Biochemist: The target is the transcriptional repressor NrdR.

Its sequence: MRCPFCAHDDSQVKDSRPTDDGAAIRRRRQCEGCGARFTTFERIQLREMTVVKSDGRREVFDRSKLERSISVACRKRPVDPARIERLATAIQRQIETSGDSEIPAASVGGMVMDGLKALDSVAYIRFASVYKDFREAKDFEDFAGAVSEAGRDG

The starting minibinder: MTRDEADARFVERVQARYPNLRRIVERTGASLRPADLGLAWLRDDEGERLAVSAELILTLNGQEIEIGPFLVPDDPELIAAVRALHR

A model of the two together, with the target as the first chain:
């Protein structure tokens, strides 16, 4: 968790308590870089979710892995890290509220692509060029449109 | 092998591994060319393998977008060609 005072990435948890509604854990932290104390509210994952890969492999849904994948797609792009965090949170919520204990990796990929499309055209193009399941003529038209938009946005 | 031949071989190998890229080229008229070809180690369960690596430049509707990077392992001729090119 990044320190809000000096941007150092390492902090030590000094205290952890659930919030009154039990939906998050409040953690008091001390930055290992500058010594400042700050609080984080860390959402409690309500249940474990399994991601099923196209080859049949199963993995536990990993919020940190999801967030890193979005960040990699956004590399060298002027995308606010807070927007990346919000997208990852939105995807996690959508998965958790789906009612299924398992979700196909392709469905997670679709949610990522939809979010990237709104976030940054180049990040979308990078991700979609490898991961999108192109099935219809419109899929290719949408891709070409994203390329044109990336050029206008510069 | 010439630089142009190495570039073409790299793109062909990448399209073989990522059929979406071939479909994009065929359906949209996009073209692909590698940026600078380099060498990278690819790690898997059986150990480390040397691969040729590059970003691809996708050109479509007058726009150029850098995608990747991509890795092509197990191609000694391509590796030798990249080694002959100074980095």
């Amino acid at each position: 968790m990044r320190c809000p005072f000096c941007a150092h990435d390492d902090s030590q948890v000094k205290d952890s308590r659930p919030t009154d509604d039990g939906a998050a854990i409040r953690r008091r932290r001390q930055c290992e870089g500058c010594g400042a104390r700050f609080t984080t509210f860390e959402r409690i994952q309500l249940r474990e979710m399994t991601v099923v890969k196209s080859d049949g492999r199963r993995e536990v849904f990993d919020r940190s892995k999801l967030e890193r994948s979005i960040s990699v797609a956004c590399r060298k792009r002027p995308v606010d890290p807070a927007r990346i965090e919000r997208l990852a949170t939105a995807i996690q919520r959508q998965i958790e509220t789906s009612g299924d204990s398992e979700i196909p990796a392709a469905s997670v990929g679709g949610m990522v692509m939809d979010g990237l499309k709104a976030l940054d055209s180049v990040a979308y193009i990078r991700f979609a060029s490898v991961y999108k399941d192109f099935r219809e003529a419109k899929d290719f038209e949408d891709f070409a449109g994203a390329v044109s938009e990336a050029g206008r946005d510069g | 092998m010439t630089r142009d031949e190495a570039d073409a071989r790299f793109v062909e190998r990448v399209q073989a591994r990522y059929p979406n890229l071939r479909r994009i080229v065929e359906r949209t008229g996009a073209s692909l060319r590698p940026a600078d070809l380099g060498l990278a180690w690819l790690r898997d369960d059986e150990g480390e393998r040397l691969a040729v690596s590059a970003e691809l430049i996708l050109t479509l509707n007058g726009q150029e977008i850098e995608i990747g990077p991509f890795l092509v392992p197990d191609d000694p001729e391509l590796i030798a060609a990249v080694r002959a090119l100074h980095r």

Structural biologist: All structures and effects here come from computation, not from experiment.

Biochemist: The first trial is N20→S, in the binder's second helix. What happens?

Structural biologist: The starting design has no reliable placement on the target, so N20 has no contacts to describe. With serine, computed binding goes up, and the mutation is kept. S20 hydrogen-bonds to the backbone of target S129 and V130 and rests against target F134. Its short side chain probably lets the helix sit close, with the hydroxyl reaching the target's main chain.

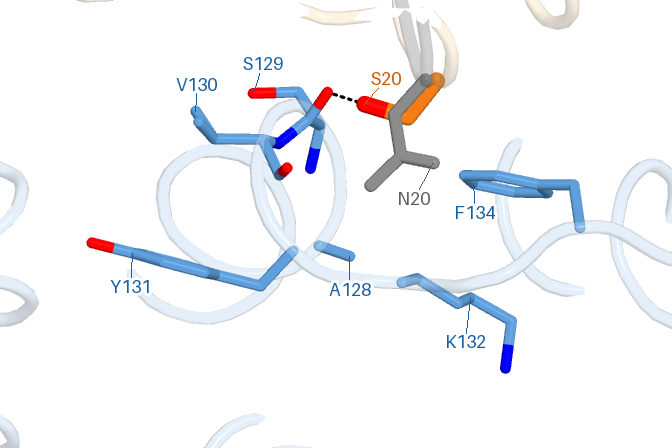
N20→S with the old binder overlaid on the new pose, showing the old side chain in gray, the new in orange, and target A128 to K132 and F134 in blue. Each close-up shows one of several predicted models, with close polar atoms joined by dashes; some don't hold up in repeat predictions, and the text doesn't count them.

Biochemist: What about R83→I, in the third helix?

Structural biologist: In the best design so far, R83 hydrogen-bonds to the backbone of target P4. The variant is far less likely to bind, by the model, so arginine stays. No convincing complex emerges. Isoleucine's side chain cannot make that hydrogen bond, which may contribute.

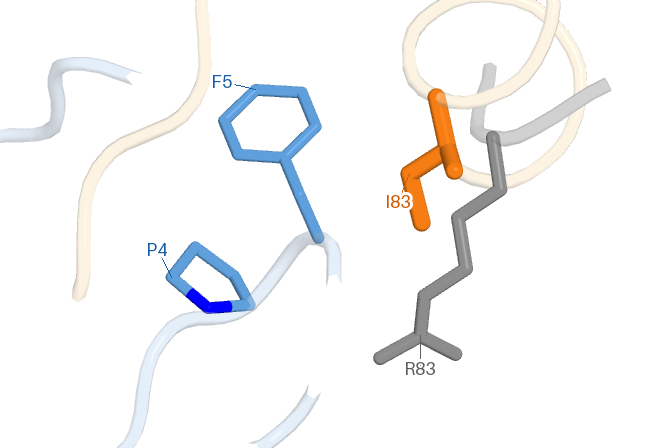
R83→I beside target P4 and F5.

Biochemist: The next trial combines L21→R, A40→P and E48→M. Where do they sit?

Structural biologist: L21, in the second helix, lies against target S129. A40, in the second strand, meets target T39 and F41, and E48, in the third strand, touches target M1. Computed binding drops sharply, and all three mutations are discarded. The binder no longer has a dependable position. Proline could disrupt the strand, or arginine could be hard to accommodate, but this trial cannot separate their effects.

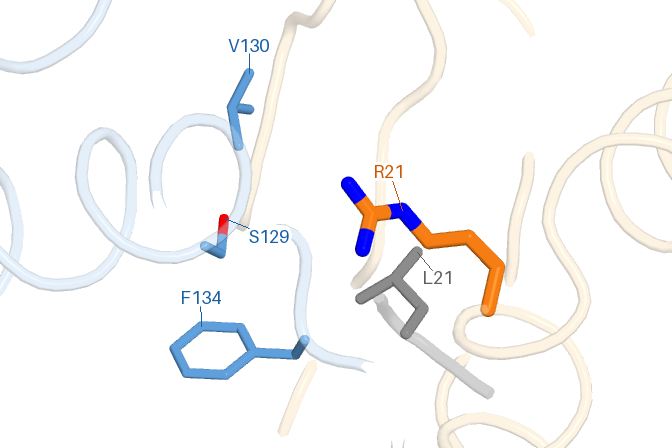
L21→R with target S129, V130 and F134.

Biochemist: And L50→F, in the third strand?

Structural biologist: L50 sits against target P4. By the model, phenylalanine makes binding much less likely, so leucine remains. The variant cannot be placed with confidence. Both residues are hydrophobic, so the size and rigidity of the ring may be the trouble.

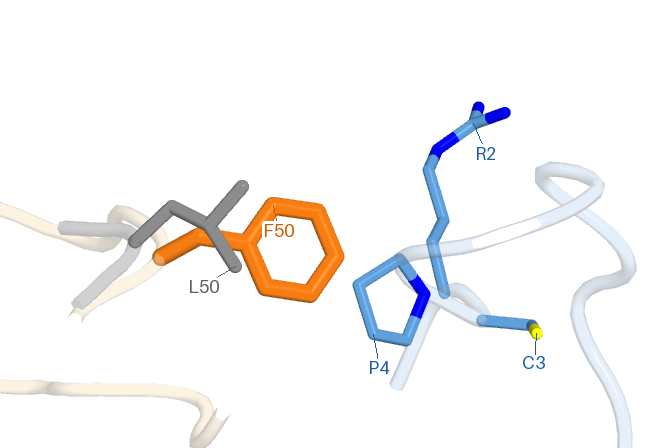
L50→F overlaid on the earlier design's pose, near target R2, C3 and P4.

Biochemist: How does D44→Y fare?

Structural biologist: D44 is in a binder loop and only grazes target R43. Computed binding goes down a long way, and the mutation is dropped. There is no trustworthy pose, and so faint a contact doesn't explain that. Perhaps aspartate supports the loop's own shape.

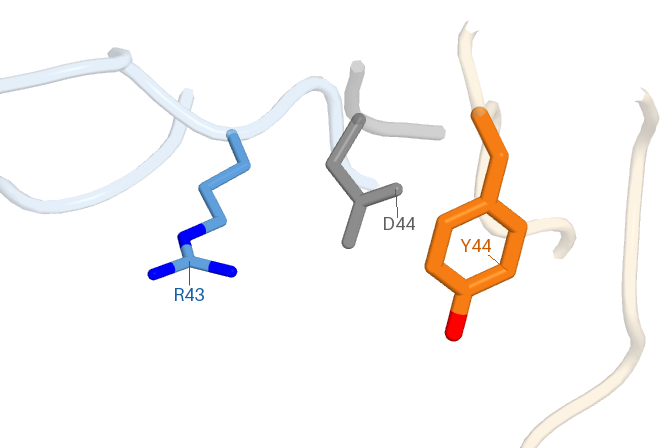
D44→Y overlaid on the earlier design's pose, with target R43.

Biochemist: What do R27→Y, L60→M and I67→L do together?

Structural biologist: R27, in the second helix, leans on target F140. L60, in the fourth strand, contacts target F143, A144 and V147, and I67, in a loop, touches target R126. This design is more likely to bind, by the model, so all three mutations join S20 in the best design so far.

Each new residue keeps its predecessor's partners. Elsewhere, binder S20 trades its hydrogen bond to the backbone of target S129 for one to that of K132, and gains contact with target V130. Binder L21 forms a backbone-to-backbone hydrogen bond with target S129, while binder T28 loses touch with target F140. Tyrosine may suit its aromatic neighbor, and flexible methionine may mold to the hydrophobic helix face, but no single mutation can take the credit.

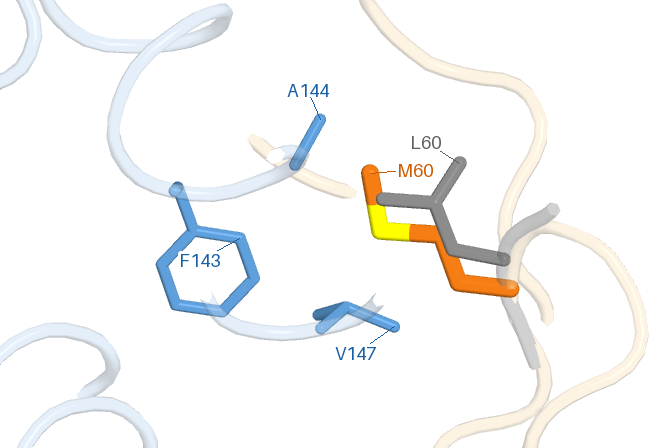
L60→M against target F143, A144 and V147.

Biochemist: What happens with Y18→N?

Structural biologist: Y18, in a binder loop, rests on target V130. Computed binding is essentially unchanged, and the best design so far keeps tyrosine. Asparagine only brushes target S129 and V130, which suggests that the ring's contact contributes little.

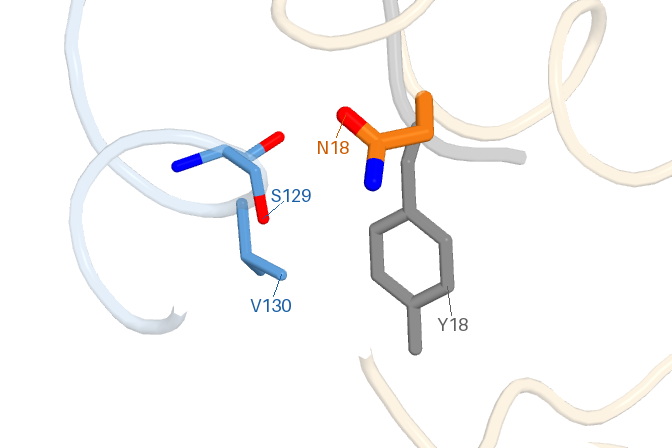
Y18→N near target S129 and V130.

Biochemist: And I24→L, in the second helix?

Structural biologist: I24 nestles among target S129, F134 and F143. The model rates the variant less likely to bind, so isoleucine stays. Leucine still reaches both phenylalanines but loses target S129. The two side chains are the same size, so where they branch probably matters here.

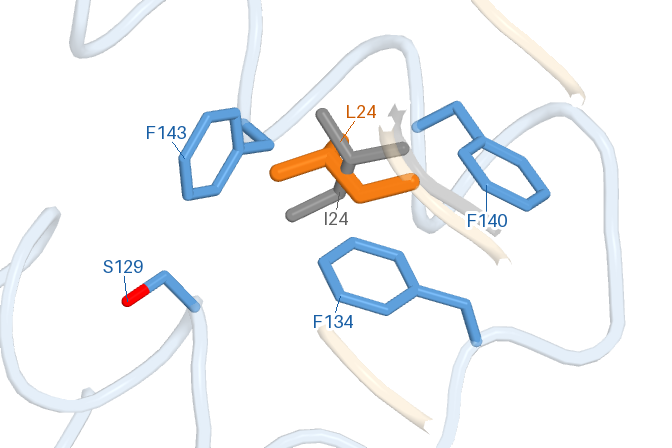
I24→L among target S129, F134, F140 and F143.

Biochemist: What does L21→A do?

Structural biologist: L21 makes that main-chain hydrogen bond from the second helix to target S129. Computed binding falls steeply, and leucine is retained. The variant finds no reliable position. Alanine has the same backbone groups, so the hydrogen bond alone doesn't explain this. The leucine side chain may hold this part of the binder in the shape that allows the bond.

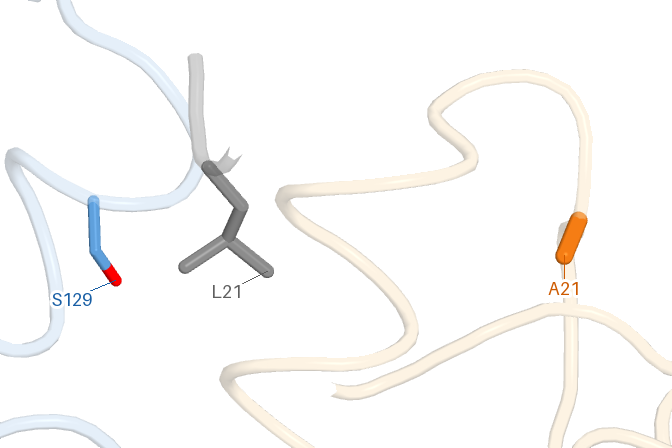
L21→A overlaid on the earlier design's pose, beside target S129.

Biochemist: S20→N puts the starting residue back. How does that compare?

Structural biologist: At this point S20 hydrogen-bonds to the backbone of target V130 and K132 and lies against V130 and F134. With asparagine, computed binding goes down, so serine stays. N20 still touches target F134 but bonds to the backbone of A128 and Y131 instead, and the binder shifts. Binder I24 gains contact with target F140, but binder L21 loses its hydrogen bond to target S129, and binder E55 its salt bridge to target R75. The longer side chain seems to find partners at the expense of contacts elsewhere, consistent with the first trial.

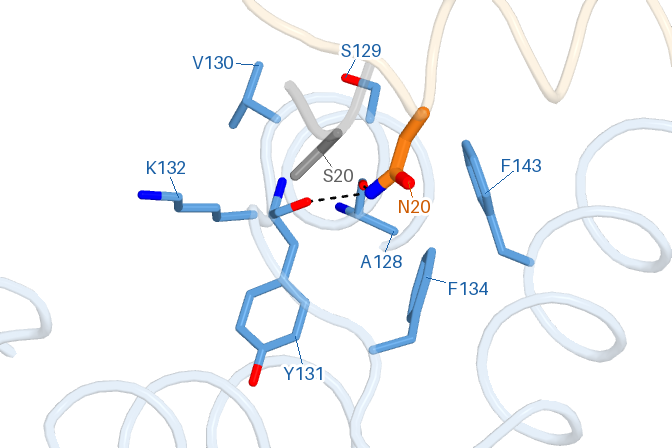
S20→N with target A128 to K132, F134 and F143.

Biochemist: What about I24→Y?

Structural biologist: This is again the helix residue contacting target S129, F134 and F143. With tyrosine, the design is far less likely to bind, by the model, and is set aside. Its placement becomes uncertain. A large ring with a polar tip probably fits poorly there. Together with the leucine result, this points to a site that is selective about shape.

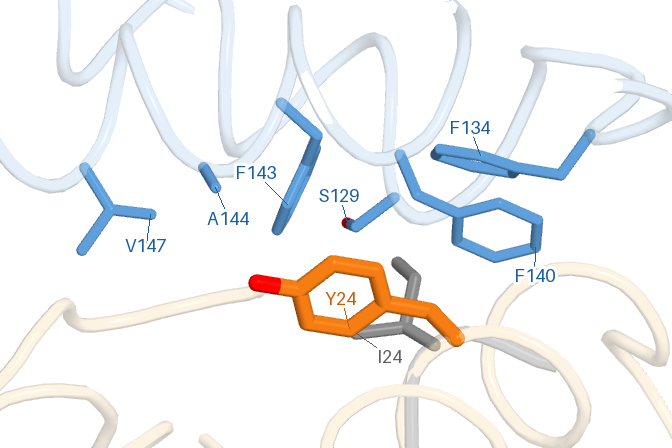
I24→Y overlaid on the earlier design's pose, among target S129, F134, F140, F143, A144 and V147.

Biochemist: And I65→V, in the fifth strand?

Structural biologist: I65 touches target V122 and I125. Computed binding declines, so the mutation is not carried forward. Valine keeps target I125 but loses V122. Being one carbon smaller, it likely covers less of this hydrophobic patch.

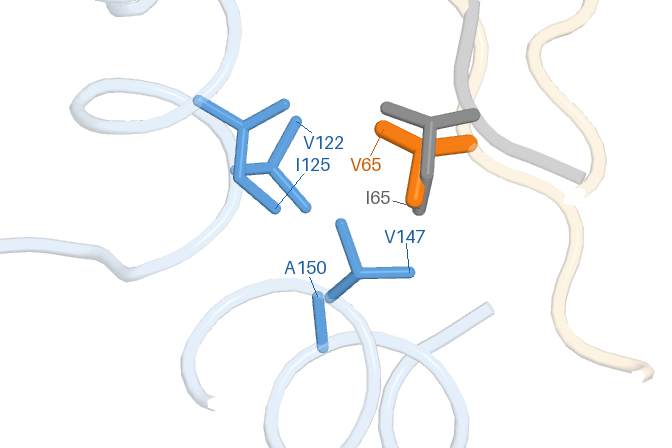
I65→V with target V122, I125, V147 and A150.

Biochemist: How does L58→N turn out?

Structural biologist: L58, in the fourth strand, presses against target F143. Binding becomes much less likely, by the model, and leucine stays. No well-defined complex is predicted. Asparagine is roughly similar in shape, but its amide is costly to remove from water, and a phenyl ring probably offers little in return.

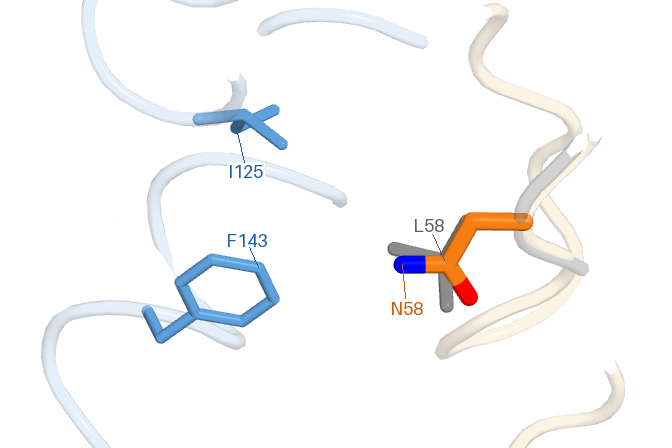
L58→N overlaid on the earlier design's pose, near target I125 and F143.

Biochemist: What happens with G68→N?

Structural biologist: G68 sits in a binder loop and hydrogen-bonds through its backbone to target R75. Computed binding goes up greatly, making this the best design so far. N68 hydrogen-bonds to target R75 and to the backbone of target V72, and neighboring binder P69 now settles against R75. The amide provides polar groups that glycine lacks, and replacing glycine may also steady the loop.

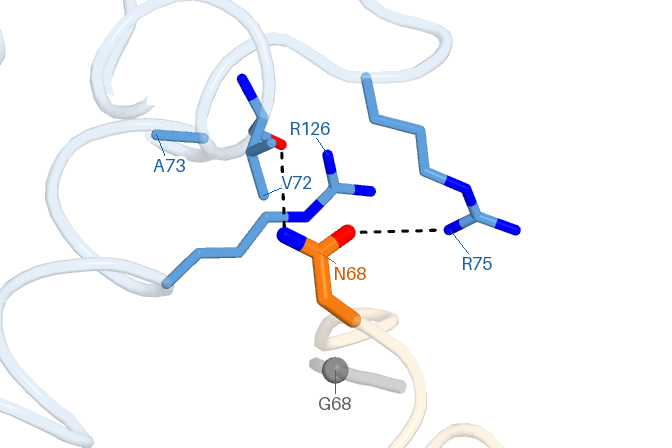
G68→N with target V72, A73, R75 and R126.

Biochemist: And Q63→E, in the fifth strand?

Structural biologist: Q63 lies along target V147 and G151. Glutamate sends computed binding far down, so glutamine is kept. E63 loses target V147 and only skims G151. The shape hardly changes, so the likely cause is a negative charge that prefers water to this uncharged surface.

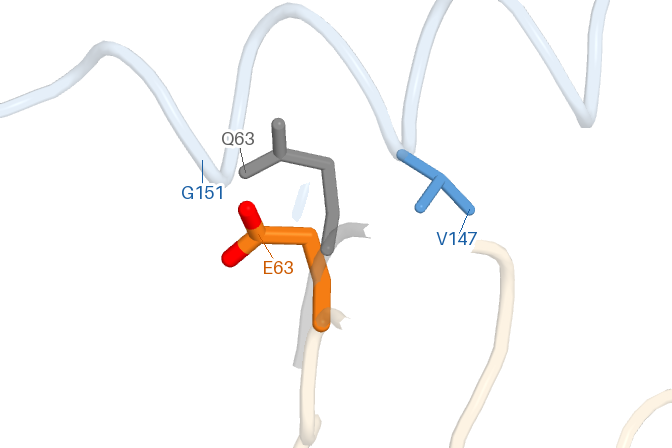
Q63→E beside target V147 and G151.

Biochemist: Which design is best overall?

Structural biologist: The one carrying N20→S, R27→Y, L60→M, I67→L and G68→N. By the model, it is far more likely to bind than the start, and its interface is predicted with confidence.

Its sequence: MTRDEADARFVERVQARYPSLRRIVEYTGASLRPADLGLAWLRDDEGERLAVSAELILTMNGQEIELNPFLVPDDPELIAAVRALHR

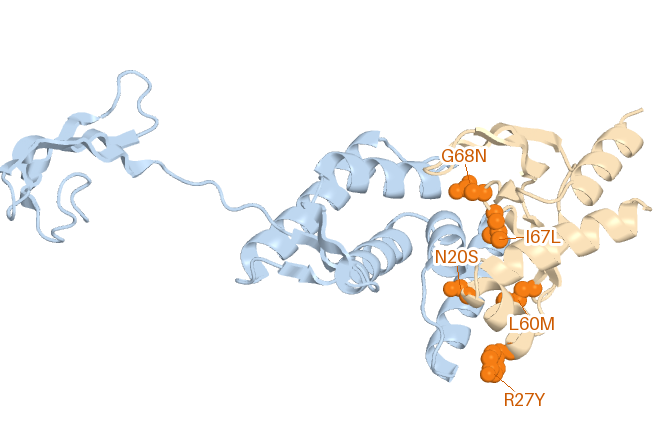
The whole final complex, with the target pale blue, the binder pale orange and the side chains that differ from the start as orange spheres.

Biochemist: So what does this target want from a binder?

Structural biologist: The predictions favor closely fitted hydrophobic side chains against target I125, F134, F140, F143 and V147. On the binder, that means isoleucine at 24 and 65 and leucine at 58, with leucine at 21 beside target S129. Binder Y27, M60 and L67 are favored as a group, and neutral glutamine is preferred to glutamate at 63.

They also favor polar side chains that reach the target's backbone: serine at binder position 20, for target V130 and K132, and asparagine at 68, for target V72, with a further bond to R75. In the final complex, binder R23 bonds to the backbone of target F134, and binder E55 and E66 form salt bridges with target R75 and K76, though no trial tests those binder positions.

The predictions argue against shrinking binder residues 21 or 65, reshaping or enlarging 24, lengthening 20, making 58 polar or putting a negative charge at 63. They also disfavor aromatic rings at 44 and 50 and isoleucine at 83, even though these binder positions lie outside the final interface.